# Substitutions in a nanobody against a folate pathway enzyme

Our target was 2-amino-4-hydroxy-6-hydroxymethyldihydropteridine pyrophosphokinase from Verrucomicrobiae, an enzyme of folate biosynthesis.

Its sequence was: MPKIGLSLGSNLGDRLANLSIAVRRLEPVRSSEHFLVSSVYETDPVGCPPGSPSFYNATIEIETELTPLALLEETQRLEIQMGREEDHEKNAPRPIDIDLLYYGDLVVESPDLALPHPRMYQREFVLRPLREIRPDLVSEELLSSVSNQEEKVAPIEGRINVPDPV

The site spanned helices, strands and loops, mixing hydrophobic side chains with polar and charged ones. We began with this nanobody of 121 residues: QVQLQESGGGVVGPGGSLRLACAFSGRTATVYFMAWFRQTPGEERDFVAAIFLPFGSTSYGDFVEGRFTITRDNAKNTVNLQMNFLKPEDTADYYCAAKTVNGDPDEYDYWGQGTQVTVSS

Backbone model:
Amino acid sequence: MPKIGLSLGSNLGDRLANLSIAVRRLEPVRSSEHFLVSSVYETDPVGCPPGSPSFYNATIEIETELTPLALLEETQRLEIQMGREEDHEKNAPRPIDIDLLYYGDLVVESPDLALPHPRMYQREFVLRPLREIRPDLVSEELLSSVSNQEEKVAPIEGRINVPDPV
Amino acid sequence: QVQLQESGGGVVGPGGSLRLACAFSGRTATVYFMAWFRQTPGEERDFVAAIFLPFGSTSYGDFVEGRFTITRDNAKNTVNLQMNFLKPEDTADYYCAAKTVNGDPDEYDYWGQGTQVTVSS
Repeated sequence: MPKIGLSLGSNLGDRLANLSIAVRRLEPVRSSEHFLVSSVYETDPVGCPPGSPSFYNATIEIETELTPLALLEETQRLEIQMGREEDHEKNAPRPIDIDLLYYGDLVVESPDLALPHPRMYQREFVLRPLREIRPDLVSEELLSSVSNQEEKVAPIEGRINVPDPV
Repeated sequence: QVQLQESGGGVVGPGGSLRLACAFSGRTATVYFMAWFRQTPGEERDFVAAIFLPFGSTSYGDFVEGRFTITRDNAKNTVNLQMNFLKPEDTADYYCAAKTVNGDPDEYDYWGQGTQVTVSS
């Protein structure tokens, strides 16, 4: 079964709870007990208006039997569902971002899906959590090259609540 | 700064094989993606093959039809293109290109000077 990487982000509401809810709702997607989860990191919004909330970011790795497109559709469905639950009245901002980073060793380049994620290697908020769970995919030298003094990426004390095995 | 140098081009008969190499040097830790392109005079560059270095994930242009294989040699900072069952239409200049973490992810930051492959009857 392919191992797939996901990046989770939230800058709205209870950010840690949003990450934990997203992981819980991804449980039906998992096809095995394989589960890696990083620490949660707080990242400063660079170039944002004053008062913009910082992000909480984490990465996870799971196994799935879903195809890459079916996986994308499910993550998009979860993003929308959590947004509507947070604000029922209209096109609310989504409290969660769920990005597909990789799907085994597959390369996909289509209008709807690109894997590995084309921007992941420019994003310290992806790479630093990812190195915790997959140091083979992110060398220290590569991470040092991406690090930007203007973009703070630091672990927090809170952790994502890991769901019980099915 | 990254430098790319291709090698392994030459002349071969139809159905023959060649192995191209792209050595990269300089700030090699910043390189996460390598690709091969080819170009015939008066035409645009065609995508041949690519590799995401951390994953080893590969992709190929449709015209390759399983004949070419891209691989990496981490010890030598080299990416190779094994080309089998070569056809006259594979005659072109072959270029390697690299993406780095500091560049635009939609563009290749560095290009080699090219190596000529000629498939002659």

Numbering ran sequentially along each chain, without an antibody scheme. Every structure and binding change here was predicted by computation, and none was observed experimentally.

The binder's CDR1 met target Y121, Q122 and E141. CDR2 covered a largely hydrophobic patch including target Y102, V107, P116 and L137, while CDR3 reached from target R119 to V146. Each candidate was built on the best design so far, which we'll call the template, and compared with it.

## Y32->M

Of the two, the template and the Y32->M variant, the better predicted binder was the template, by far. In CDR1, Y32 had rested against target Y121 and hydrogen-bonded to target Q122. With methionine, the nanobody could not be placed reliably. A flexible chain with neither ring nor hydroxyl was probably a poor replacement in both roles.

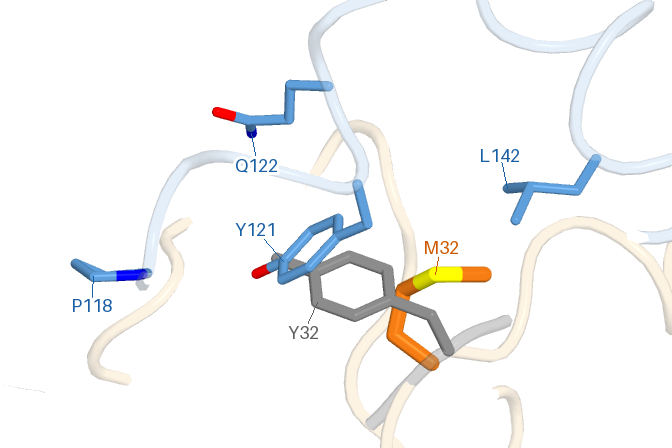
Y32->M near target Y121 and Q122, with the old side chain gray, the new one orange and target residues blue. Dashes in these pictures mark polar contacts in a single prediction; the text counts only contacts that most of the models share.

## S57->H

On this prediction, S57->H made binding much weaker. The CDR2 serine had touched target D105 and hydrogen-bonded to its backbone, whereas the histidine variant had no dependable binding geometry. One plausible reading was that an imidazole ring needed more room than this target loop allowed.

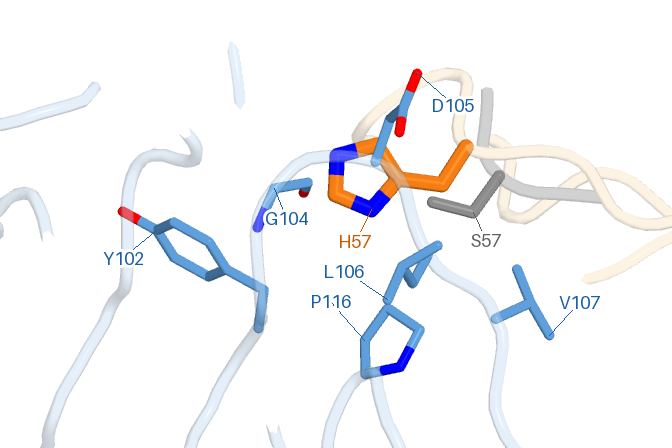
S57->H beside target D105, L106 and V107.

## P105->L

In the model, P105->L appeared to compromise binding severely. Binder P105, in CDR3, had lain against target R119 and Q122, and the leucine's contacts could not be established. Because proline restricts the backbone, its removal may have cost the loop its shape as well as a compact contact.

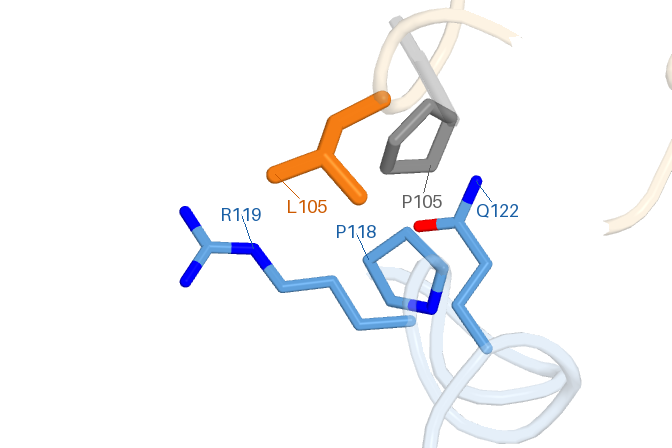
P105->L with target P118, R119 and Q122.

## T100->I

Upon T100->I, the complex was predicted to form far less readily. T100 in CDR3 had only grazed target Q122, yet the isoleucine variant yielded no trustworthy complex. So slight a contact did not explain the loss, though a larger, nonpolar side chain might have disturbed the loop.

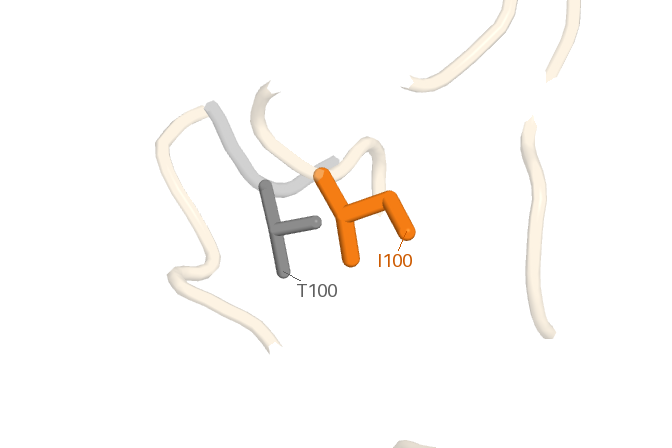
T100->I, with no target residue near enough to draw.

## T100->S

Between the template and the T100->S variant, neither was the better predicted binder, so threonine stayed. Serine brushed target Q122 just as threonine had. Set beside isoleucine, this suggested that the methyl group was dispensable, while small size or a hydroxyl mattered.

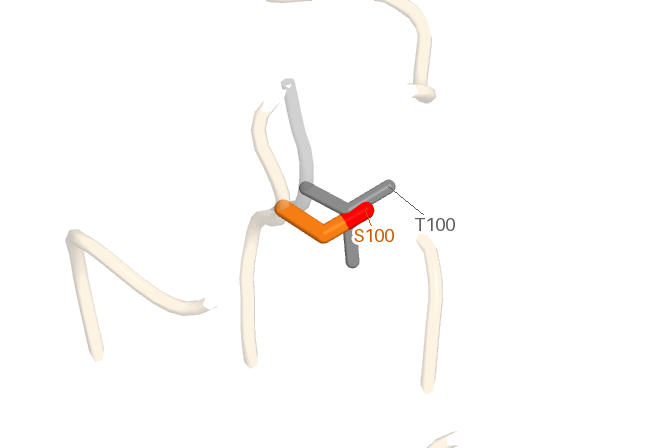
T100->S, with no target residue within drawing range.

## Y32->D + F55->S

By this calculation, Y32->D + F55->S made binding far weaker. Binder Y32 had engaged target Y121 and Q122, and F55 in CDR2 had nestled among target Y102, P116, M120, Y121 and L137. No convincing arrangement emerged for the variant. Trading two aromatic rings for small polar groups probably removed much hydrophobic packing, but their shares of the loss could not be separated.

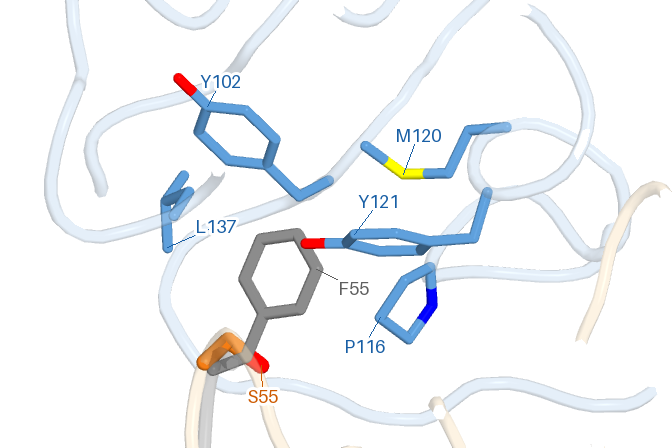
F55->S, laid onto the earlier design's pose, among target Y102, P116, M120, Y121 and L137.

## V101->L + G103->D

As modelled, V101->L + G103->D appeared to undermine binding badly. In CDR3, V101 had fitted among target Y121, L142, S145 and V146, while G103 had skimmed target Q122. The variant's position on the target was uncertain. Leucine may have overfilled the valine's space, or aspartate may have strained a turn suited to glycine.

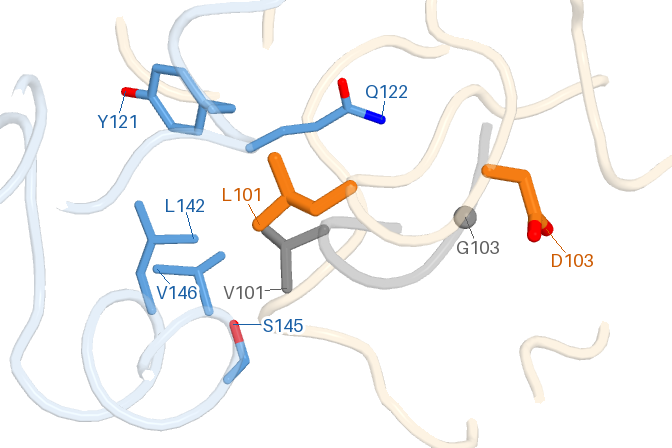
V101->L + G103->D with target Y121, Q122, L142, S145 and V146.

## M34->I

Upon M34->I, the complex was predicted to form more readily, and this candidate became the template. Neither residue at this CDR1 position kept a steady contact with the target, so contacts did not explain the gain. The position usually faces a nanobody's core, where isoleucine might have steadied the loop.

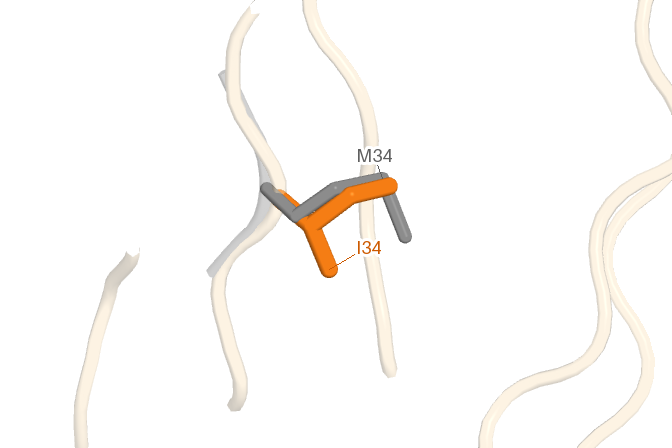
M34->I, with no target residue close enough to show.

## A29->V + D106->Q

Of the new template and the A29->V + D106->Q variant, the template was expected to bind far better. A29 in CDR1 had leaned on target E141, and D106 in CDR3 had formed a salt bridge with target R119. The variant could not be positioned with any assurance. Neutral glutamine could not preserve the charge pairing, a likely cost, although valine's added bulk might also have contributed.

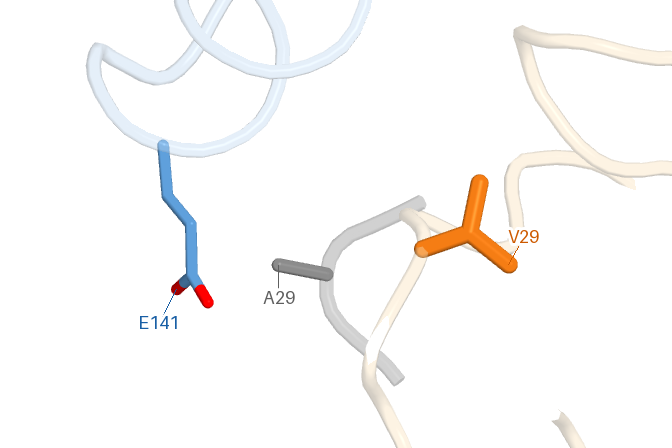
A29->V, laid onto the earlier design's pose, beside target E141.

## S57->G + S59->K

On this prediction, S57->G + S59->K made binding stronger, and both CDR2 substitutions joined I34 in the template. Glycine gave up the serine's hydrogen bond to the target D105 backbone and only brushed target D105 and V107. Lysine retained the contact that S59 had made with target V107.

Nearby, binder F33 gained packing against target V107, as did binder F52 against target Y121, while binder F55 lost target M120 and Y121. Glycine may have let the loop resettle, and lysine may have suited the acidic neighborhood, but neither could be credited alone.

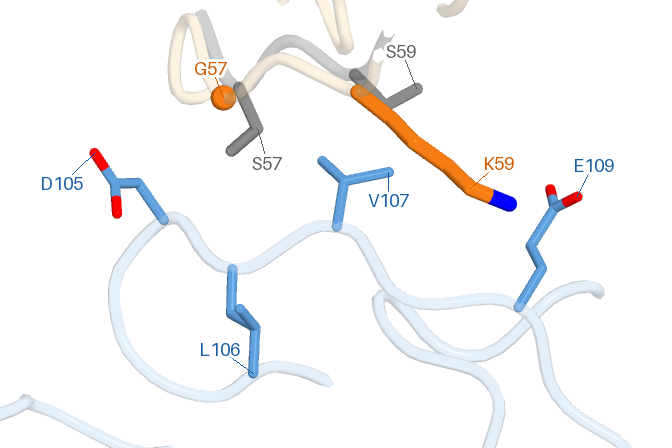
S57->G + S59->K near target D105, V107 and E109.

## T58->A

In the model, T58->A appeared to be neutral, and it was not kept. Both side chains at this CDR2 position made only glancing contact with target V107, which suggested that the threonine contributed little. Binder P54 lost its packing against target Y121 without evident cost.

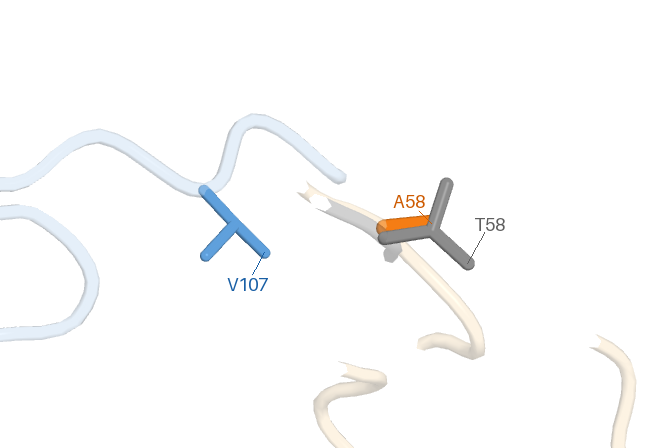
T58->A beside target V107.

## G103->M

With G103->M, the complex was expected to form less readily. Methionine, like glycine, scarcely reached target Q122, and the template's hydrogen bond from the binder T100 backbone to that glutamine disappeared. Adding a side chain may have shifted CDR3 without supplying useful packing in return.

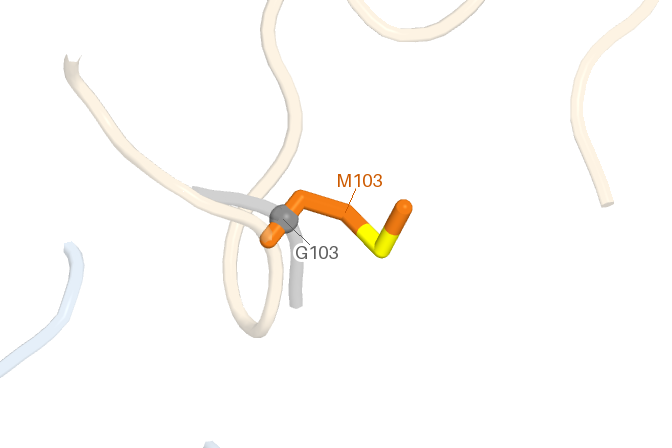
G103->M, with no target residue near enough to appear.

## P54->F

Of the template and the P54->F variant, the better predicted binder was the template. P54 in CDR2 had sat against target Y121 and L137, and phenylalanine kept both and added target L142. Binder F55 regained target M120 and Y121, while binder F52 replaced F33 against target V107. The extra contacts did not explain the decline, which perhaps reflected the loss of proline's backbone constraint.

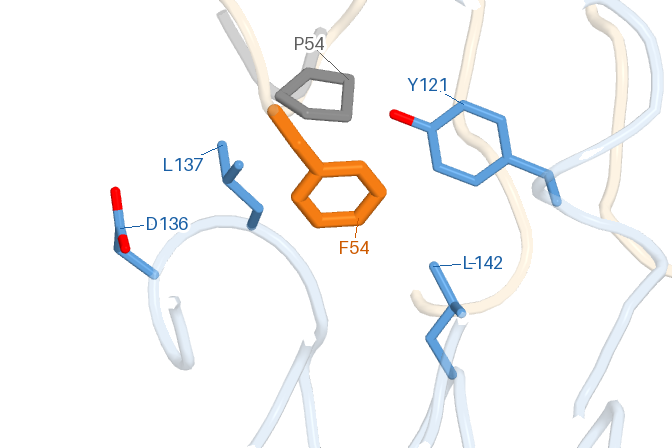
P54->F among target Y121, L137 and L142.

## R27->G + Y32->L

By this calculation, R27->G + Y32->L made binding weaker. In CDR1, R27 had hydrogen-bonded to target S145, whereas glycine made no lasting contact. Leucine preserved the tyrosine's packing against target Y121 but lost its hydrogen bond to target Q122.

In CDR3, the backbone hydrogen bond to target Q122 moved from T100 to G103, and P105 picked up target P118. These adjustments apparently did not offset the lost polar contacts, though either substitution could have driven the result.

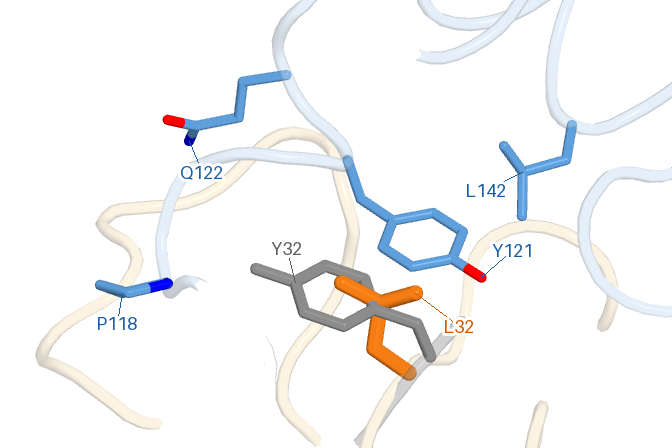
Y32->L with target P118, Y121, Q122 and L142.

## P54->T

As modelled, P54->T appeared to compromise binding. Threonine held on to target L137 but lost target Y121. Binder K59 gained packing against target E109, and binder F52 again took over target V107 from F33. With both a large aromatic and a small polar replacement faring worse, proline's rigid shape seemed the likeliest advantage.

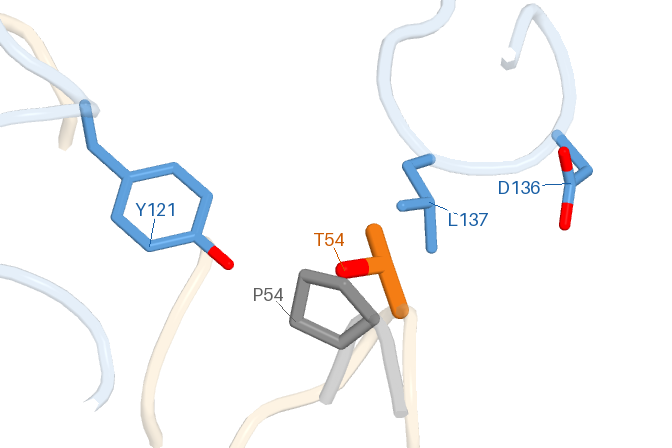
P54->T near target Y121, D136 and L137.

## F33->T

Upon F33->T, the complex was predicted to form about as readily, so phenylalanine stayed. This CDR1 ring had covered target V107, while threonine had no persistent contact. Binder F52 shifted from target Y121 to V107, and binder F55 recovered target M120 and Y121. The neighboring rings may therefore have compensated.

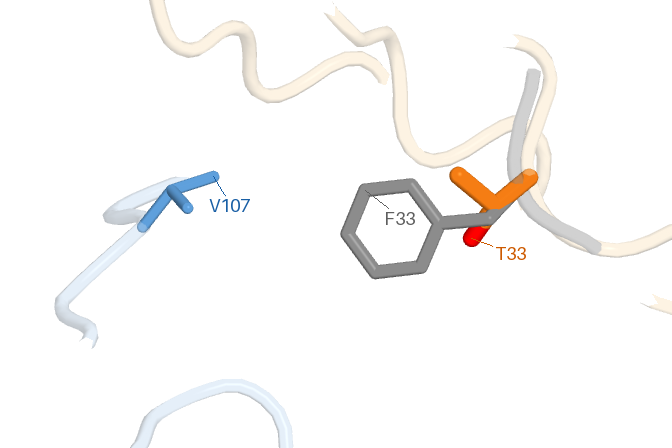
F33->T beside target V107.

## F55->L

Of the template and the F55->L variant, the better predicted binder was the variant, which was kept. Leucine packed against target Y102, D105 and L137, just as phenylalanine had in this template, and binder F33 gained target P116. A smaller side chain that was still hydrophobic may have let the surrounding loops fit more closely.

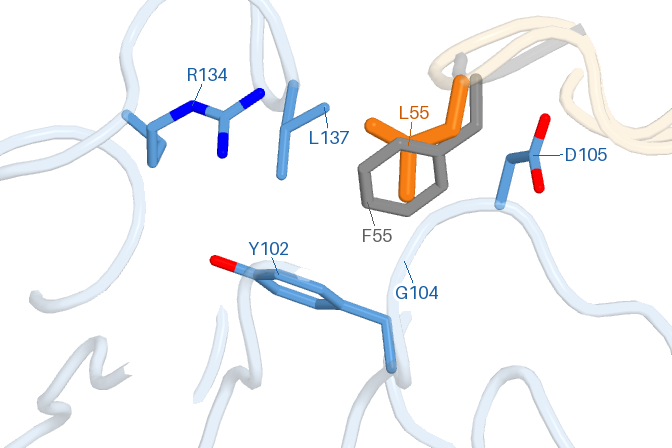
F55->L among target Y102, D105 and L137.

## M34->I + F55->L + S57->G + S59->K

The best design overall carried these four substitutions and was predicted to bind far better than the starting nanobody.

Its sequence was: QVQLQESGGGVVGPGGSLRLACAFSGRTATVYFIAWFRQTPGEERDFVAAIFLPLGGTKYGDFVEGRFTITRDNAKNTVNLQMNFLKPEDTADYYCAAKTVNGDPDEYDYWGQGTQVTVSS

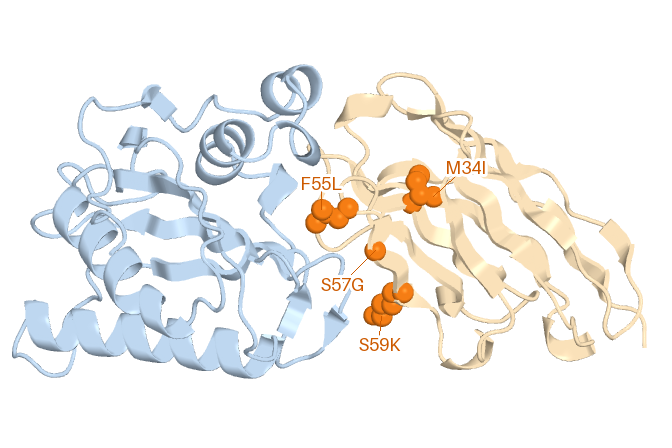
The whole final complex, with the target pale blue, the binder pale orange and the side chains changed from the start as orange spheres.

So what did this target want from a binder? The predictions favored close packing around target Y121, supplied by binder Y32, F52, P54 and V101. Tyrosine at 32 also offered a hydrogen bond to target Q122, and proline was preferred at both 54 and 105. Polar contacts surrounded this center: binder R27 and N102 hydrogen-bonded to target S145, while binder D106 and K59 formed salt bridges with target R119 and E109, respectively. The individual worth of those polar contacts was not isolated.

Elsewhere on the binder, the predictions favored leucine at 55 against target Y102 and L137, glycine at 57 together with lysine at 59, isoleucine at 34, and a small hydroxyl-bearing residue at 100. Positions 33 and 58 tolerated the smaller residues tried. The predictions argued against adding bulk at 57, 100 or 103, replacing Y32 or either proline, and counting on a larger side chain with extra contacts to improve predicted binding.